# Minibinder variants against 3-hydroxyacyl-[acyl-carrier-protein] dehydratase

Target dehydratase: MVLKDFYKVLSEEKTGDAKYNIRILVNANHEVFEGHFPGNPIMPGVCMIQIIKELTESITKSSLMIQTLTNVKFMALINPETNPELRLELDITTTEDDLVKVKNTTYFNDTVALKLSNMYKKL

Starting 88-residue binder: DLELKKGENVVLRVKFNEDTGKFDVQIVIEEEKTGKERVLLDKQFENLSALKQGMKDFVDYMEKQGANIALMQSLHPAMSIVLIIENQ

Here is the predicted structure of the unmutated complex.
């Protein structure tokens, strides 16, 4: 599911052979935050997983299906009103026929908010 | 143990077995400094429908048992991950 107008990519930099550094700006006024939570907007973990999937699809120019969430570690809450700019480090590799492995660390400022390892299948 | 303390993180693991159609789900609390884990949920679900209902039931159960605000804020997003799997 793609959330309309939820974020925009500010920059994308390839930092290594399979490594990317991506800055995004989250729309703190998005309707998702009205219910999550009234008066205290917090980035839903599901939205972060969806963003990472979408960025991976853009980079690999492929449609992807989540096959395994190996580890999703929620380390700090993201308040998009105070910290709307996120920096995502992605390590993206294709391992076998149509399998894509992604490792991500997401930051606001110098704080690690999320670490993720996912396996996708190319569609 | 119903309290998420400073220096602890919730970790979600989900594996779909294509051969059986089953989902293996683990939710643990990991202490950052030691890497020690305590298990909140370690269960296999027969299919996606069972996974969706089981995650909802687990989150409702933890809330009724008095899980603290920090823990519940991490568990509610975990339930929402079923929506990504369902809609892909």
């Amino acid at each position: 599911m793609v959330l309309k107008d939820f974020y925009k990519v500010l920059s994308e930099e390839k930092t290594g052979d399979a490594k990317y550094n991506i800055r995004i700006l989250v729309n703190a006024n998005h309707e998702v935050f009205e219910g999550h939570f009234p008066g205290n907007p917090i980035m839903p973990g599901v939205c972060m997983i969806q963003i990472i999937k979408e960025l991976t699809e853009s980079i690999t120019k492929s449609s992807l299906m989540i096959q395994t969430l190996t580890n999703v570690k929620f380390m700090a809450l993201i308040n998009p009103e105070t910290n709307p700019e996120l920096r995502l480090e992605l390590d993206i590799t294709t391992t076998e026929d149509d399998l894509v492995k992604v490792k991500n660390t997401t930051y606001f400022n110098d704080t690690v908010a999320l670490k993720l390892s996912n396996m996708y299948k190319k569609l | 143990d119903l309290e998420l303390k400073k220096g602890e993180n919730v970790v979600l693991r989900v594996k779909f077995n294509e051969d059986t159609g089953k989902f293996d789900v683990q939710i643990v609390i990991e202490e950052e400094k030691t890497g020690k884990e305590r298990v909140l949920l370690d269960k296999q679900f027969e299919n996606l429908s069972a996974l969706k209902q089981g995650m909802k039931d687990f989150v409702d159960y933890m809330e009724k048992q008095g899980a603290n605000i920090a823990l519940m804020q991490s568990l509610h997003p975990a339930m929402s991950i079923v929506l990504i799997i369902e809609n892909q």

The binder's first strand pairs with a target strand through backbone hydrogen bonds to target L69, V72 and F74. Its second helix lies against a hydrophobic patch formed by target V46, I49, I66 and L69. Residues not marked as the target's belong to the binder. All structures and effects come from computing and comparing predicted complexes, and none is measured.

Round 1. The mutations are R13K, E30D and I84V. R13 hydrogen-bonds to target N71, E30 on the second strand forms a salt bridge with target K73, and helix residue I84 covers target V46, I49 and I66. Note: the set is expected to leave the complex essentially unchanged, so the start remains the running best. D30 keeps the bridge, K13 loses the hydrogen bond, and V84 reaches only target V46. New helix contacts elsewhere may compensate.

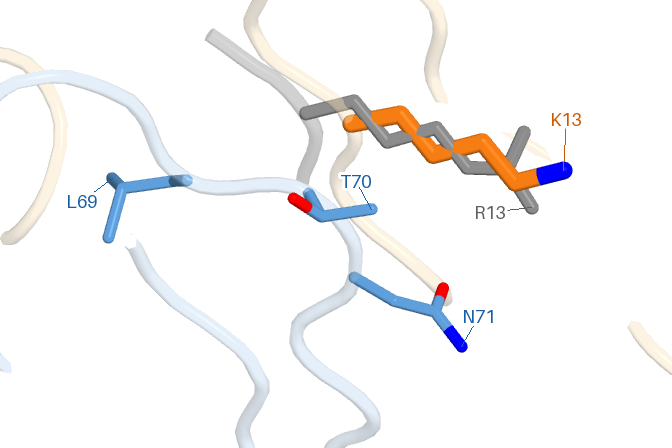
R13K beside target L69, T70 and N71, with the old side chain gray, the new one orange and target residues blue. Each close-up shows one of several predicted models, with close polar atoms joined by dashes; some don't hold up in repeat predictions, and the text doesn't count them.

Round 2. L12S changes a strand residue backbone-bonded to target V72, and Q88F changes the terminal residue, which meets target M65 and I66. Judged against the running best, the pair confers diminished predicted binding and is dropped. The binder cannot be placed reliably, so contacts offer no explanation.

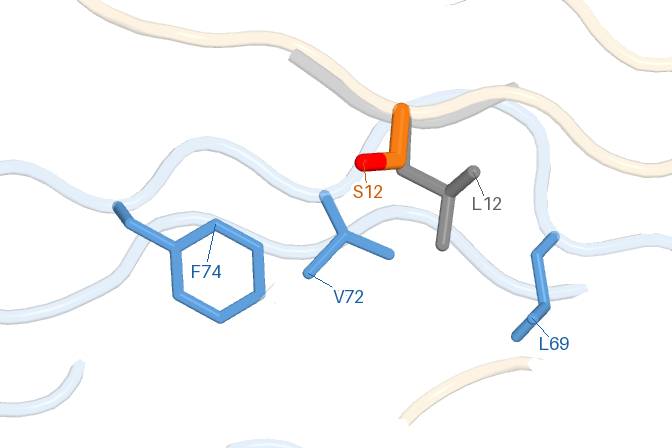
L12S with target L69, V72 and F74.

Round 3. N9Y alters a strand residue resting on target M75, and P77Q a helix residue grazing target G45. The predicted effect is strongly favorable for binding, and both carry forward. Y9 adds contact with target K73. Q77 hydrogen-bonds to the backbone of target M43 and G45 and touches target P44 and F74. Its amide plausibly anchors the helix as proline cannot, though neither mutation is tested alone.

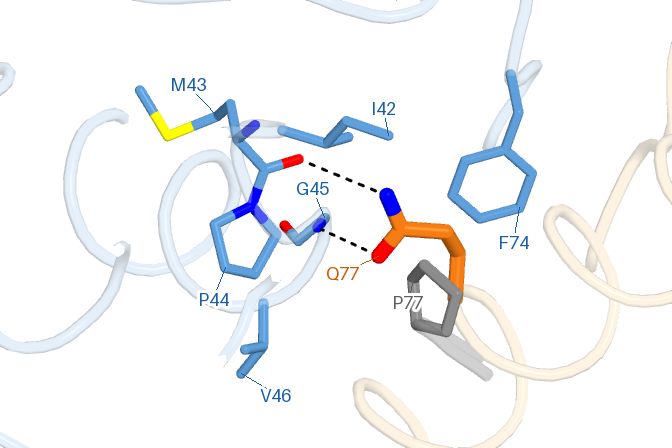
P77Q with target M43, P44, G45 and F74.

Round 4. Y9N, I69E and I81A come together. Y9 touches target K73 and M75, helix residue I69 has no lasting contact, and I81 sits against target G45, V46, I49 and F74. The modelled interaction benefits greatly, making this the running best. N9 keeps only target K73, A81 keeps only target F74, and E69 stays off the interface. S80 gains a hydrogen bond to the backbone of target G45, so a smaller residue at 81 may let the helix seat better.

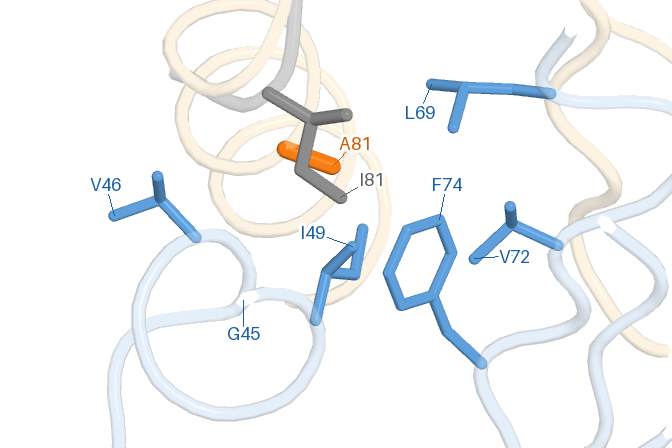
I81A among target G45, V46, I49 and F74.

Round 5. L12F and L83F replace leucines that respectively pair with target V72 and lean on target V46. Note: the pair is expected to weaken the complex sharply, and is dropped. F12 keeps its backbone bond and reaches target L69, but F83 only skims target V46, and V10 loses its backbone bond to target F74. The bulkier rings may disturb the strand pairing.

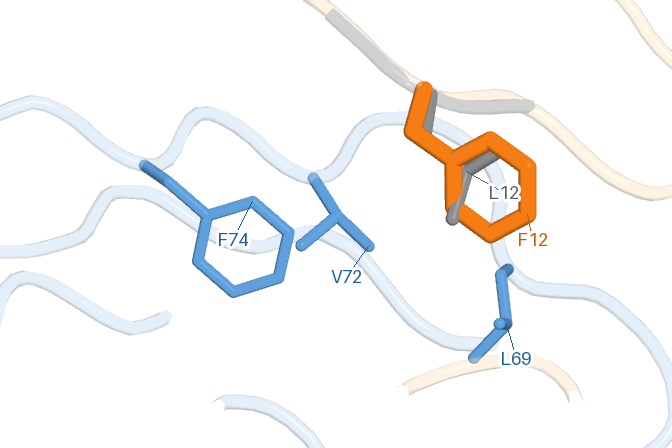
L12F beside target L69, V72 and F74.

Round 6. L12E accompanies I84L. L12 pairs with target V72, while I84 now spans target V46, I49, Q50, I66 and L69. Against the running best, predicted binding is greatly diminished, and neither is kept. E12 retains the backbone bond, but L84 misses target L69 and S80 loses its hydrogen bond. A charge beside hydrophobic residues and altered branching at 84 are both possible costs.

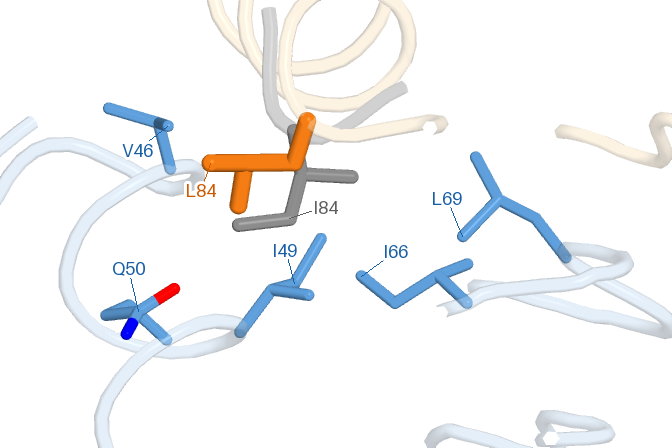
I84L among target V46, I49, Q50, I66 and L69.

Round 7. Q77Y replaces the amide bonded to target M43 and G45, and I85V shortens a helix residue touching target L69. The computed effect is strongly unfavorable for binding, so the running best stands. Y77 contacts target G45, F74 and L114 without those hydrogen bonds, and V85 loses steady contact. Aromatic packing apparently cannot offset the combined losses.

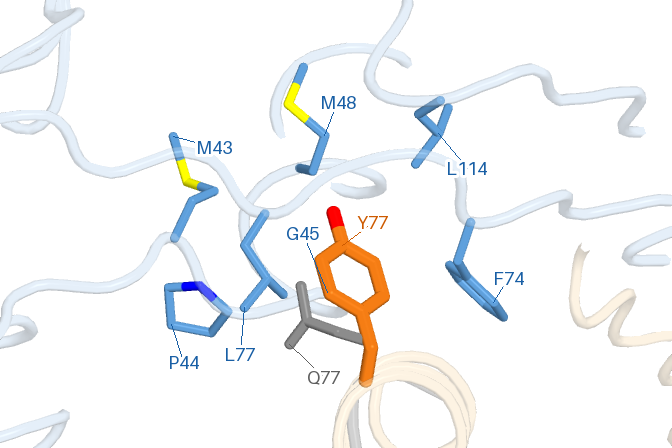
Q77Y with target M43, G45, F74, L77 and L114.

Round 8. A81S and I85F change helix residues touching target F74 and L69, respectively. The predicted interaction benefits, and both join the running best. S81 sits lightly against the hydrophobic patch, while F85 covers target I66 as well as L69. V10 and L12 gain contact with target F74, and F16 adds a backbone bond to target Q67. Fuller packing and longer strand pairing probably contribute, though the two mutations cannot be separated.

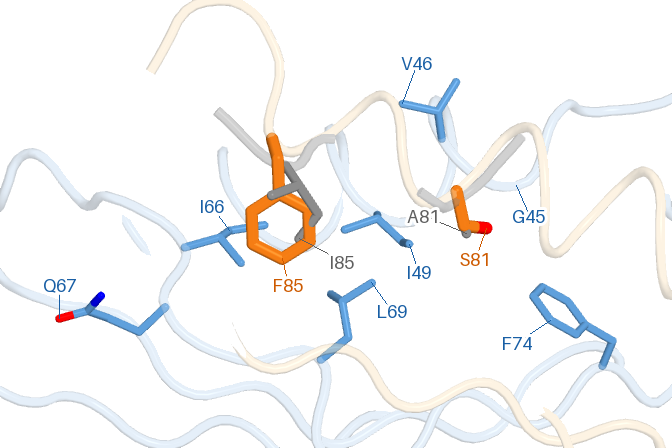
A81S and I85F with target V46, I49, I66, Q67, L69 and F74.

Round 9. N9Y and I84W enlarge a residue touching target K73 and one central to the hydrophobic patch. Note: the pair is expected to weaken the complex greatly, and is set aside. Y9 adds target M75. W84 reaches target K53 and hydrogen-bonds to target Q50, but leaves target L69, while E18, L83 and Q88 each lose a contact. The indole may be too large for the helix to settle.

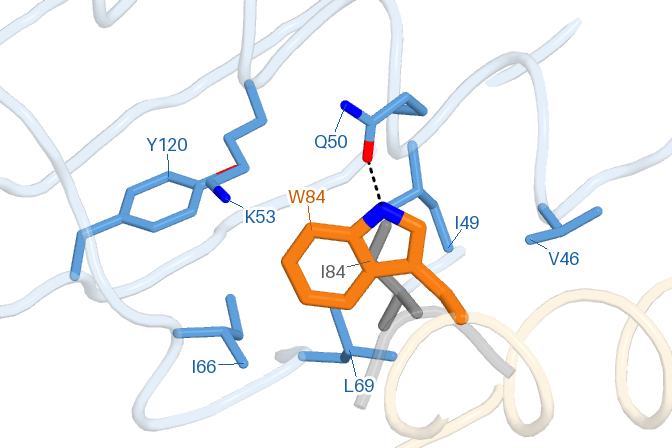
I84W among target V46, I49, Q50, K53, I66 and L69.

Round 10. The mutations are V14A, E30N and A78L. V14 pairs with target L69, E30 bridges to target K73, and helix residue A78 touches target F74. Relative to the running best, modelled binding is diminished, and none is retained. A14 keeps its contacts, N30 disengages as E32 takes over the bridge, and L78 adds target V72. V10 and L12 lose their hold on target F74, perhaps because L78 crowds them.

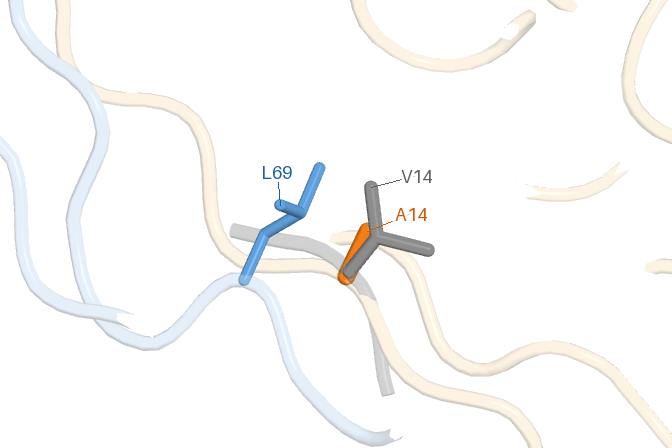
V14A beside target L69.

Round 11. K15E reverses a strand charge at the fringe of target Q67 and T68, and E30D shortens the partner of target K73. The predicted effect is roughly neutral for binding, and the running best stays. E15 remains peripheral and D30 keeps the salt bridge, suggesting that either acid can serve at 30.

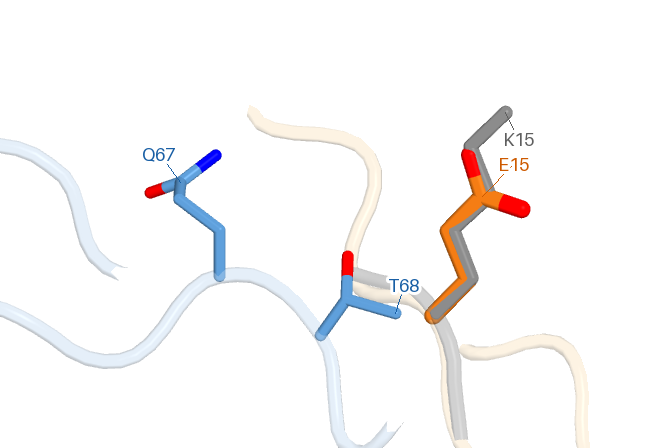
K15E near target Q67 and T68.

Round 12. N9K and A78Y replace residues touching target K73 and F74, respectively. The modelled interaction suffers badly, and both are discarded. No dependable binding arrangement emerges, so charge repulsion at 9 and crowding at 78 remain conjectures.

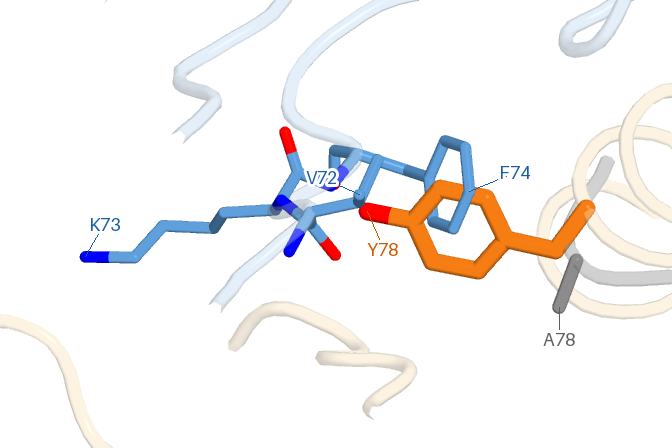
A78Y, overlaid on the earlier design's pose, with target V72, K73 and F74.

Round 13. R13N and K15T shorten two strand residues, the first hydrogen-bonded to target N71 and the second skimming target Q67 and T68. Note: the pair is expected to leave the complex about as strong, and is not adopted. N13 bonds to the backbone of target N71, and T15 rests on target T68. These positive charges appear dispensable.

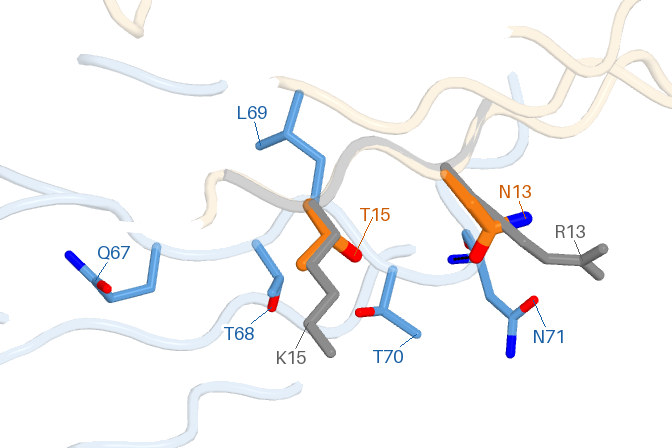
R13N and K15T along target Q67 to N71.

Round 14. V14L, F16Y and Q77D come together. V14 and F16 pair with target L69 and Q67, while Q77 bonds to target M43 and touches target F74 and L77. Judged against the running best, the set confers diminished predicted binding and is dropped. Both strand bonds survive. D77 bonds to the backbone of target G45 instead and loses target L77. A shorter, charged side chain may suit this spot less well, though the strand mutations could contribute.

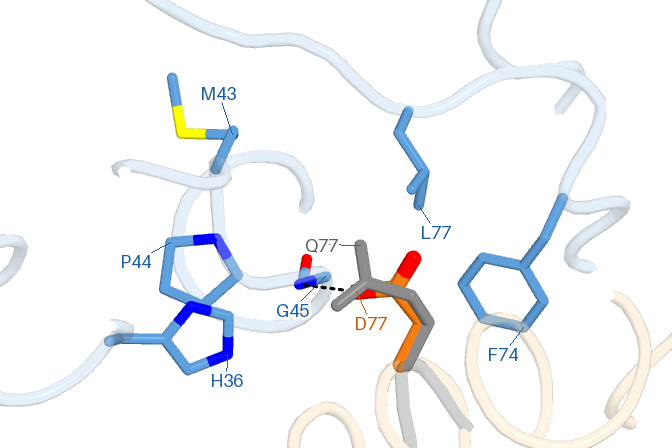
Q77D with target M43, G45, F74 and L77.

Round 15. N87V and Q88V alter the tail, where N87 grazes target M1 and Q88 touches target M65 and bonds to the backbone of target I66. The computed effect is about neutral for binding, and neither carries forward. V87 makes only glancing contacts and V88 none that persist, so the tail probably contributes little.

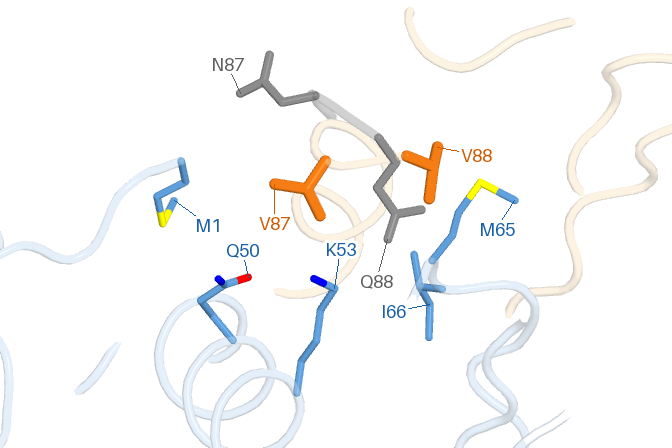
N87V and Q88V near target M1, Q50, K53, M65 and I66.

Round 16. L12V is paired with S80A. L12 bonds to target V72 and touches target F74, while S80 hydrogen-bonds to the backbone of target G45 and V46. The predicted interaction suffers, and the running best holds. V12 keeps its backbone bond, but it and V10 lose target F74, and A80 merely brushes target V46. Both leucine's reach and serine's hydroxyl may matter.

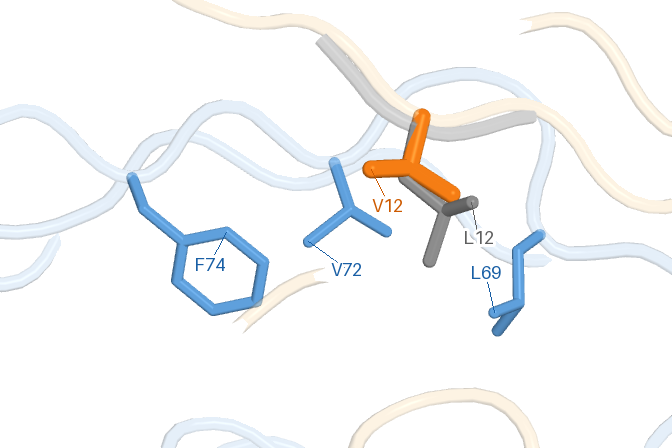
L12V with target L69, V72 and F74.

Round 17. Q77G removes the side chain bonded to target M43, and S81I enlarges a residue in light contact with the hydrophobic patch. Note: the pair is expected to weaken the complex severely, and is dropped. G77 only grazes target F74. I81 presses against target G45, I49 and F74, while I84 loses target L69. A lost anchor, glycine's flexibility and renewed bulk at 81 could all unsettle the helix.

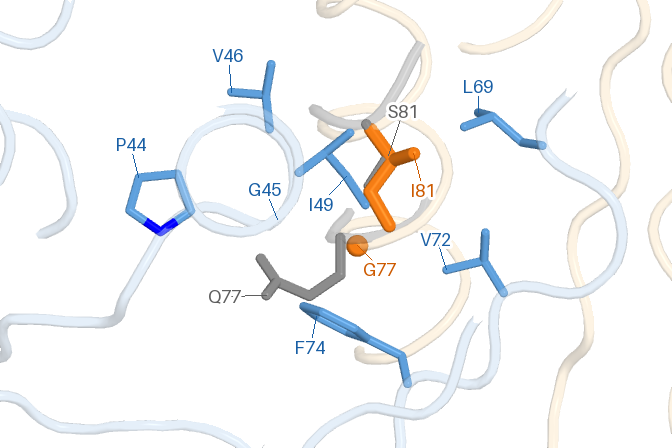
Q77G and S81I with target P44, G45, I49, L69 and F74.

The best design overall comes from round 8. It carries I69E, P77Q, I81S and I85F relative to the start and is predicted to bind far better, with a confidently modelled interface.

Final binder: DLELKKGENVVLRVKFNEDTGKFDVQIVIEEEKTGKERVLLDKQFENLSALKQGMKDFVDYMEKQGANEALMQSLHQAMSSVLIFENQ

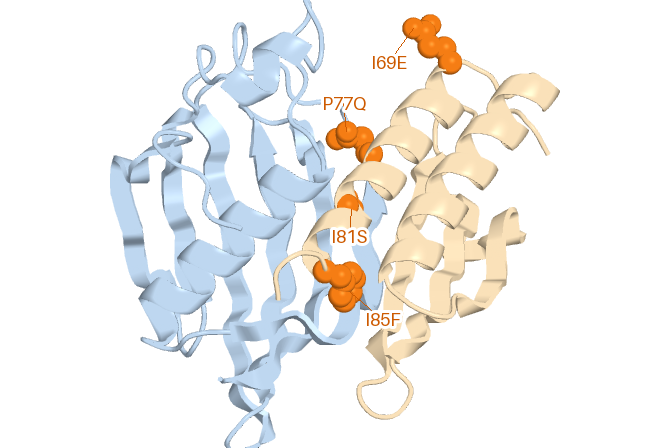
The whole final complex, with the target pale blue, the binder pale orange and side chains that differ from the start as orange spheres.

The predictions favor a binder that joins strand pairing to a closely seated helix, although mutations always come in groups and individual preferences are inferred. The backbones of V10, L12, V14 and F16 pair with target F74, V72, L69 and Q67. Leucine is preferred at 12, where smaller, aromatic and acidic replacements all belong to lower-ranked variants. Either acid at 30 can engage target K73.

On the helix, the predictions favor glutamine at 77 and serine at 80 for hydrogen bonds to the target backbone, small residues at 78 and 81, and isoleucine at 84 with phenylalanine at 85 over the hydrophobic patch. Positions 13, 15, 87 and 88 appear tolerant. The changes to avoid are bulk at 78 or 81, tryptophan at 84, loss of the amide at 77, and those that pull V10 away from its backbone pairing with target F74.